# Varying a nanobody against a Thermosipho DUF2922 protein

The target was a DUF2922 domain-containing protein from Thermosipho, possibly one domain of a longer chain. Its site combined a helix face with nearby strands and loops, mixing hydrophobic and acidic side chains.

Target sequence: MKRLALVFRNQTDGKSLRINIPEPPENINQETLKTDAQALIDNGLVPQVYVFDEARIVETNTNVLLDLIK

Starting nanobody (VHH): QVQLQESGGGLVQAGGSLRLSCTTSGFTIPPVAISWFRQAPGEEREFVGAISRRSGSTYYADSVKGRFTISRDNAKNTFYLQMNSLKTEDTAVYYCAAKILSLGSADNQQIYYYWGQGTQVTVSS

Structure prediction before any mutation:
Amino acid sequence: MKRLALVFRNQTDGKSLRINIPEPPENINQETLKTDAQALIDNGLVPQVYVFDEARIVETNTNVLLDLIK
Amino acid sequence: QVQLQESGGGLVQAGGSLRLSCTTSGFTIPPVAISWFRQAPGEEREFVGAISRRSGSTYYADSVKGRFTISRDNAKNTFYLQMNSLKTEDTAVYYCAAKILSLGSADNQQIYYYWGQGTQVTVSS
């Protein structure tokens, strides 16, 4: 399962904040990433002290070794 | 402060029509889309439909396609859900939600961060 993480950094204390977007498209335009990140800041979901730092694709795979309840 | 406010809910007989309104305010960057979701008691919230703010293009869940129409009034920052040919299974709390991200599918509620408080629609037989 893939998620896109938009990562922001607090310029005062260096802490990071992440916003996850599920099921990202295969090709992601860099301008779209910047626009979405800025919309999160401008609309107040990410505090103004943060700046957009990076975008990551995070893929998680789970292998079930035991399932007792079927 | 960002706010979405639904109105227009109520009691209606099956086969009838009802129009819901969603008024938006407080966005610094306008949302890319406004969507309607609904939740019946004991059910998960489900997607109803969406309208692109810029183009006016609409998209609907199969369960309402042909019966529901989403439209907008740009002058009033208001979006409408026209519900026709209502069925008892349409009974739910209806929510409008704003999509501020271009990324993510319009039917995925996990990427909506701004929601109205909901308006009850009850369809009696």

All structures and binding effects here were computed, and only experiments could confirm them. Residues are numbered sequentially along each chain, not by an antibody scheme.

Initially, the binder's CDR3 loop supplied most of the interface, while CDR1 met target D42 and N43. Each mutant was built from and compared with the incumbent, the best design so far.

## 1. S105→R

Binder S105, in CDR3, had no stable contact with the target. With S105→R, the binder was predicted to bind more avidly, and this mutant became the incumbent. The arginine formed a salt bridge with target E23, probably because its long, positive side chain could reach an acidic loop residue that serine could not.

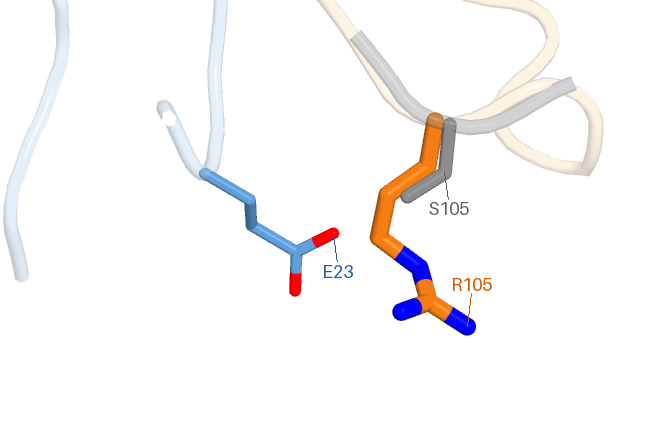
S105→R beside target E23, with the old side chain gray, the new one orange and target residues blue. Only one of the repeated predictions is pictured each time, with dashes for its possible hydrogen bonds; some don't hold up in repeat predictions, and the text doesn't count them.

## 2. S102→Y/Q110→L

In CDR3, S102 hydrogen-bonded to target D36 through both backbone and side chain, while Q110 grazed target P22. For predicted binding, S102→Y/Q110→L was highly detrimental. No reliable pose emerged. A rigid aromatic ring may have fitted poorly against the helix, but neither change was tested alone.

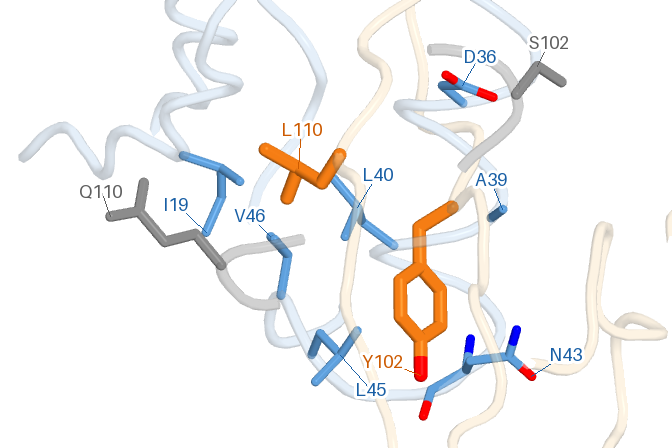
S102→Y/Q110→L overlaid on the incumbent's pose, with target residues including D36, A39 and L40.

## 3. L103→I/G104→L

Binder L103 nestled among target I21, P25, I28, T32 and D36, its backbone hydrogen-bonding to D36. Its neighbor G104 brushed target I21 and P22. The mutant's computed affinity seemed far lower than the incumbent's, and its placement was uncertain. Isoleucine branches closer to the backbone than leucine, and replacing glycine adds bulk, so either change could have spoiled the fit.

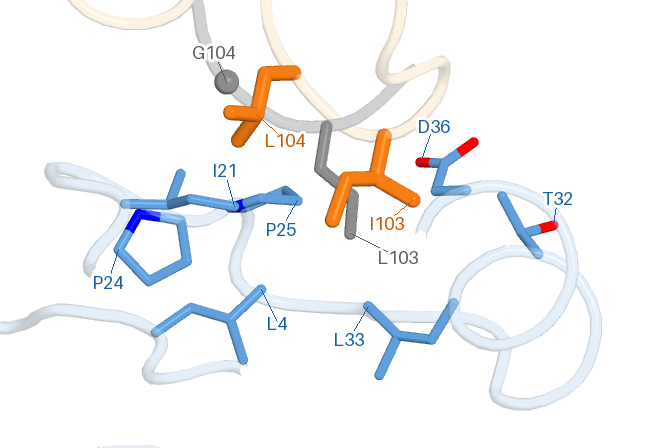
L103→I/G104→L among target residues including I21, P25, T32 and D36.

## 4. L101→K/G104→Y

Binder L101 lay against target I21, D36 and L40, while G104 skimmed target I21 and P22. In summary, L101→K/G104→Y was a large predicted setback. There was no dependable complex to inspect, but burying lysine's charge on a mostly hydrophobic patch could have been costly, as could crowding by tyrosine.

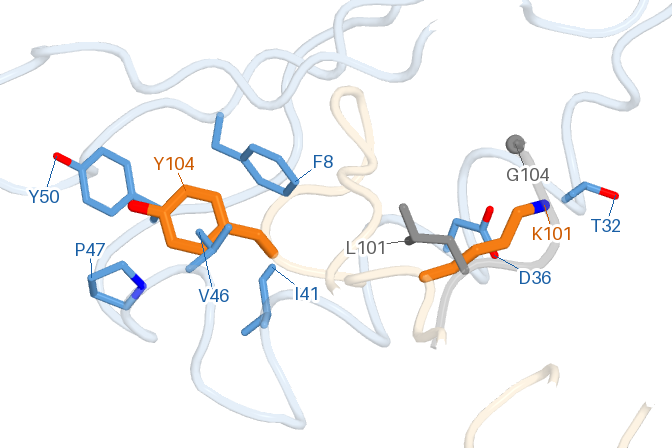
L101→K/G104→Y overlaid on the incumbent's pose, with target residues including T32, D36 and I41.

## 5. L101→Y/Y113→Q

Binder L101 spanned the target's strand and helix at I21 and L40, and Y113, later in CDR3, rested on target L45. Here L101→Y/Y113→Q sharply lowered modelled binding, leaving no convincing pose. Tyrosine may have been too large at 101, or glutamine a poor substitute for the ring at 113.

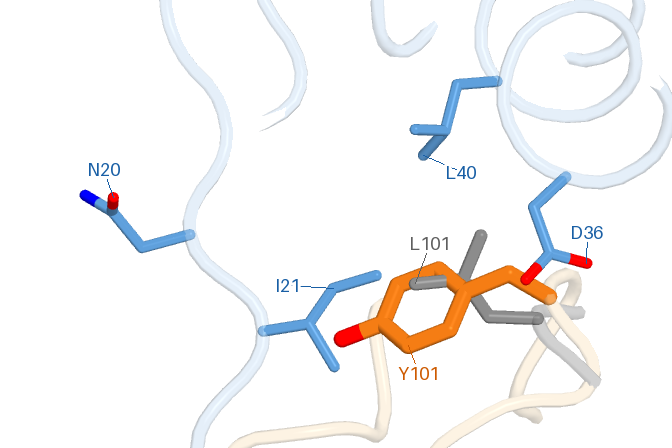
L101→Y with target N20, I21, D36 and L40.

## 6. Q110→Y/Y113→T

Binder Q110 just reached target P22, and Y113 leaned on target L45. With Q110→Y/Y113→T present, the binder's hold was expected to loosen.

Y110 found no steady partner, although T113 still met target L45. Binder I100 and I111 gained contact with target N43 and I21 respectively, but binder T28 lost its hydrogen bonds to target D42 and N43. Threonine perhaps covered L45 less fully, though the two changes could not be separated.

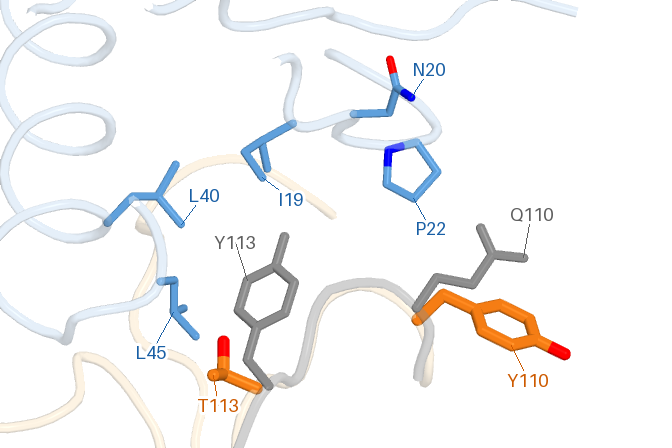
Q110→Y/Y113→T with target residues including P22, L40 and L45.

## 7. Y114→M

At the end of CDR3, Y114 touched target N43 and L45 and hydrogen-bonded to the N43 backbone. With Y114→M, the binder was predicted to bind much as before, so the incumbent stayed. Methionine kept the packing without the hydrogen bond, while binder I100 traded target L45 for A39. The tyrosine's hydrogen bond thus appeared dispensable.

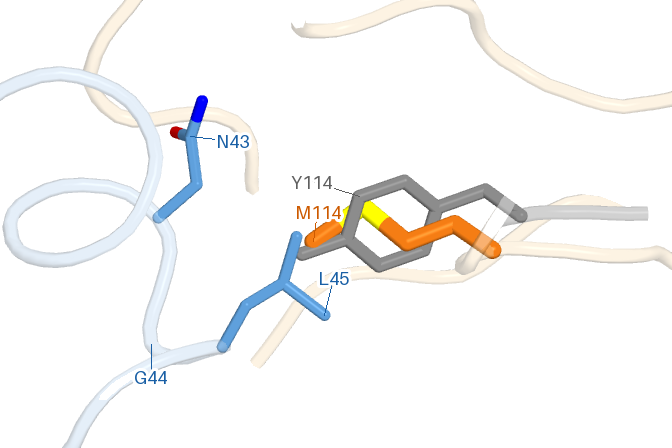
Y114→M with target N43, G44 and L45.

## 8. N108→E

Binder N108, in CDR3, made glancing contact with target P22 and E23. As far as computed binding went, N108→E was detrimental. The glutamate settled against target P22, and binder I111 shifted from that proline to target I21. A negative charge near the target's acidic E23 was plausibly unfavorable.

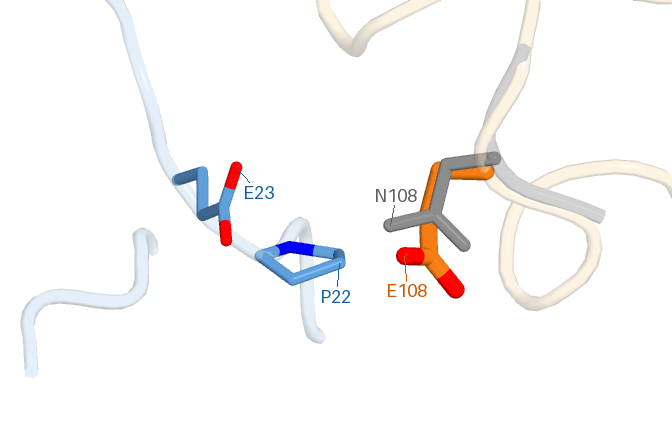
N108→E with target P22 and E23.

## 9. F27→V/Q110→F

F27, in CDR1, lightly touched target N43, as binder Q110 did target P22. This mutant's predicted affinity seemed higher than the incumbent's, and both changes were carried forward.

V27 made no lasting contact, and F110 only grazed target P22. Elsewhere, binder N108 gained a hydrogen bond to target E23 and binder I100 met target N43, while binder T28 let go of target D42 and N43. The benefit may have come indirectly from loop adjustments, and could not be assigned to either change.

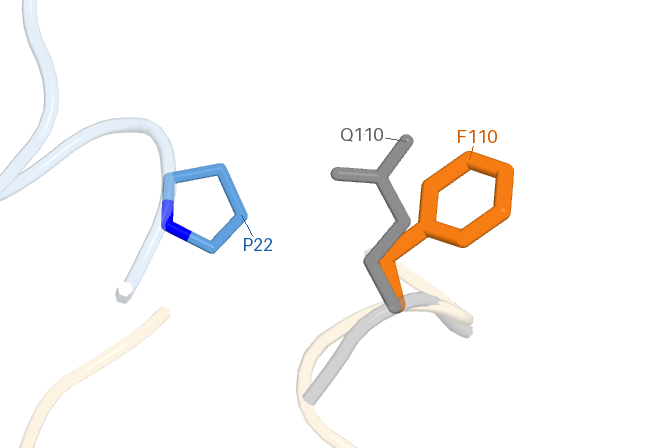
Q110→F with target P22.

## 10. L103→Y/I111→F

Binder L103 occupied the hollow lined by target I21, P25, I28, T32, L33 and D36, while I111 lay on target P22. The prediction for L103→Y/I111→F amounted to a major setback, with no trustworthy pose. Both changes put aromatic rings where smaller aliphatic groups had fitted, which suggested crowding at one or both positions.

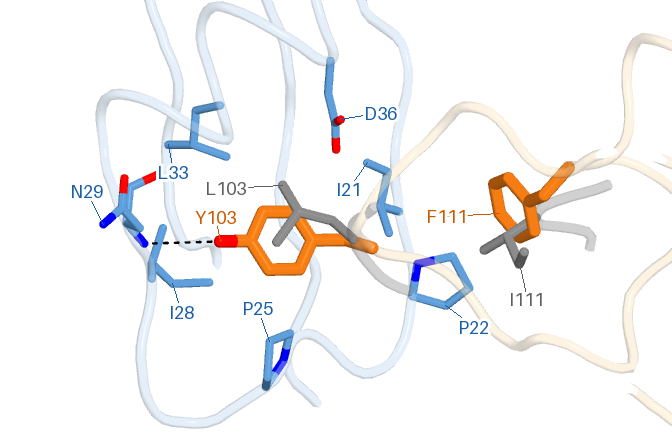
L103→Y/I111→F with target residues including I21, P22, I28 and L33.

## 11. G104→W/Y114→L

Binder G104 brushed target I21 and P22, while Y114 hydrogen-bonded to target N43 and rested against it and L45. Here G104→W/Y114→L greatly lowered predicted binding.

Tryptophan reached target L4, I21, P24 and P25 and hydrogen-bonded to the backbone of P22 and E23. However, binder L101 and L103 both lost target I21, L103 also stopped packing against D36, and L114 scarcely reached target L45. The new ring probably gained its contacts by displacing more valuable ones, though the change at 114 may have contributed.

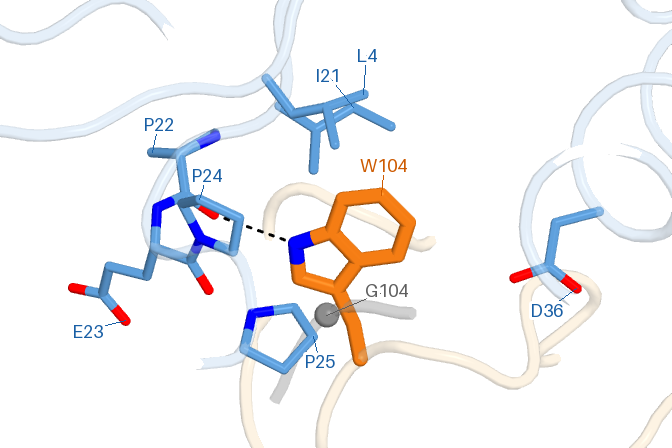
G104→W with target residues including L4, I21, P22 and E23.

## 12. L101→I/S102→T

Binder L101 contacted target I21, D36 and L40, and the S102 backbone hydrogen-bonded to that same aspartate. Once L101→I/S102→T was present, the modelled hold loosened severely, and the binder could not be placed reliably. Although chemically conservative, both changes added branching beside the backbone, which may have distorted CDR3.

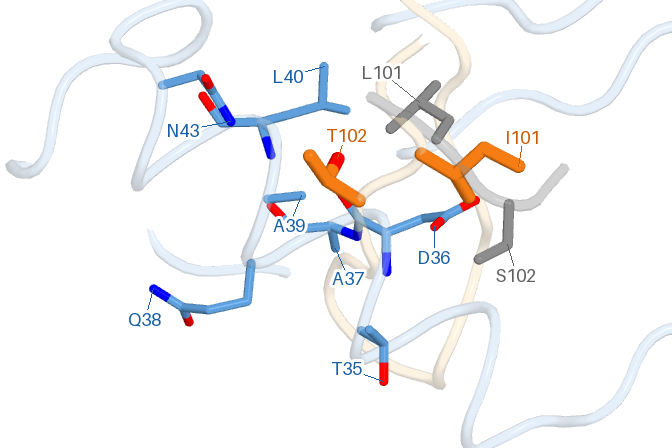
L101→I/S102→T overlaid on the incumbent's pose, with target residues including T35, D36 and L40.

## 13. S102→L/A106→I

Binder S102 now held target D36 only through a backbone hydrogen bond, and A106, also in CDR3, had no regular partner. With S102→L/A106→I, the binder was expected to bind more avidly, making this mutant the incumbent.

Leucine kept the backbone bond and lay along target T32, T35 and D36. I106 made no stable contact, and binder Y113 lost contact with target L40. Better coverage of the helix was the likeliest explanation, although a contribution from I106 could not be excluded.

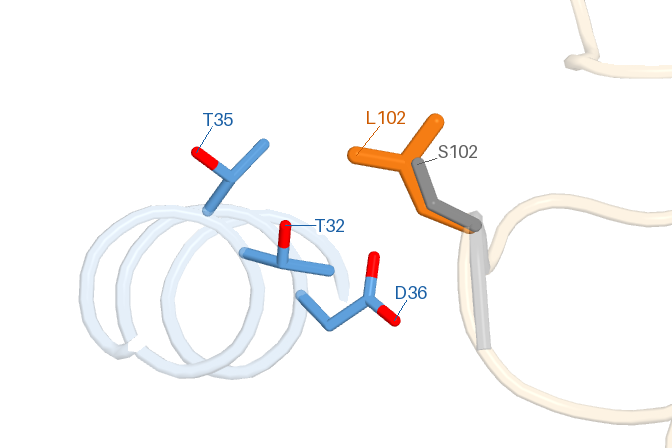
S102→L with target T32, T35 and D36.

## 14. I100→H

Binder I100, early in CDR3, sat against target N43 and L45. In terms of predicted binding, I100→H was strongly detrimental. Histidine still touched N43 and added a hydrogen bond to it, but lost L45. The polar interaction apparently did not repay the loss of hydrophobic packing.

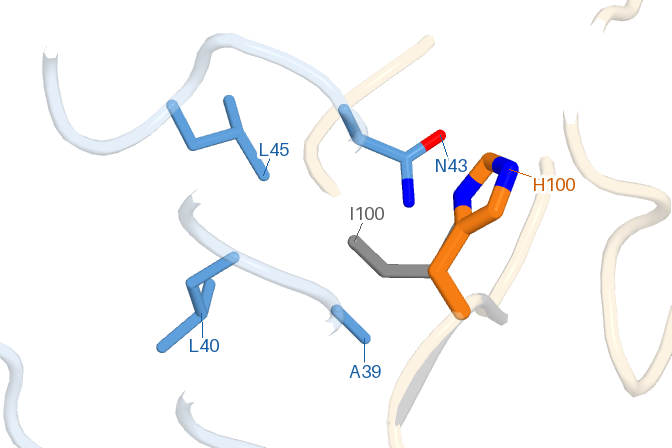
I100→H with target A39, L40, N43 and L45.

## 15. I29→V

Binder I29 rested on target D42, keeping CDR1 in touch with the helix. The I29→V mutant's computed affinity appeared far below the incumbent's, and no credible pose was found. Removing a single carbon may have weakened that contact or the loop's own packing, but the contacts did not explain so large an effect.

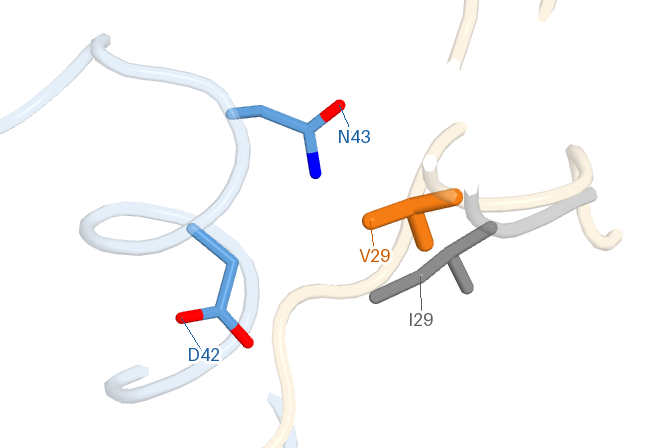
I29→V overlaid on the incumbent's pose, with target D42 and N43.

## 16. L102→R/R105→S

Binder L102 covered target T32, T35 and D36, while R105 paired with target E23. In short, L102→R/R105→S was a large predicted setback, without a dependable pose. Serine at 105 had already ranked below arginine, so losing the salt bridge probably contributed. Arginine at 102 did not compensate, despite the target's nearby D36.

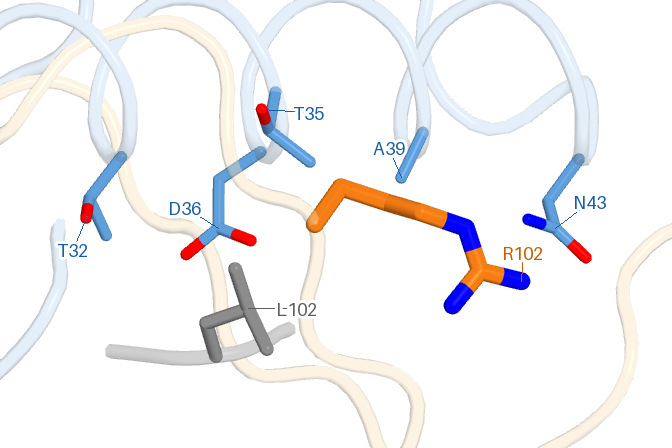
L102→R overlaid on the incumbent's pose, with target residues including T32, T35 and D36.

## The best design and what the target favored

Mutant 13 ranked highest, with predicted binding far better than that of the start. It carried F27→V/S102→L/S105→R/A106→I/Q110→F, and its interface was modelled with confidence.

Final sequence: QVQLQESGGGLVQAGGSLRLSCTTSGVTIPPVAISWFRQAPGEEREFVGAISRRSGSTYYADSVKGRFTISRDNAKNTFYLQMNSLKTEDTAVYYCAAKILLLGRIDNQFIYYYWGQGTQVTVSS

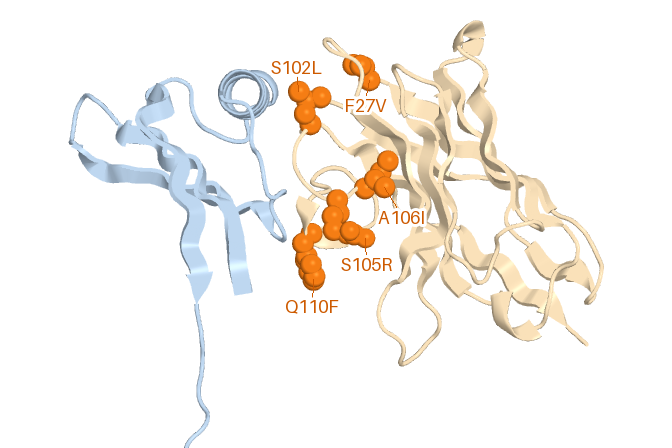
The whole final complex, with the target pale blue, the binder pale orange and side chains that differ from the start as orange spheres.

The predictions favored an aliphatic stretch in the binder's CDR3: I100 against target N43 and L45, L101 across target I21 and L40, L102 along the helix, and L103 in the hollow by target P25 and I28. The backbones of L102 and L103 anchored this stretch to target D36.

Around that core, they favored positive R105 and neutral, polar N108 facing target E23, with binder I29 on target D42, I111 on target I21 and P22, and Y113 on target L45. Binder position 114 accepted methionine as well as tyrosine. V27, I106 and F110 arrived in paired changes, so their individual worth remained unknown.

The predictions argued against an acid at binder position 108, histidine at 100 and the shorter valine at 29. Every mutant that replaced L101 or L103, or enlarged G104, also fared far worse, although each carried two changes. Overall, the favored binder kept those leucines and the glycine intact, covered the helix with nonpolar side chains, and offered a positive charge to the target's acidic loop.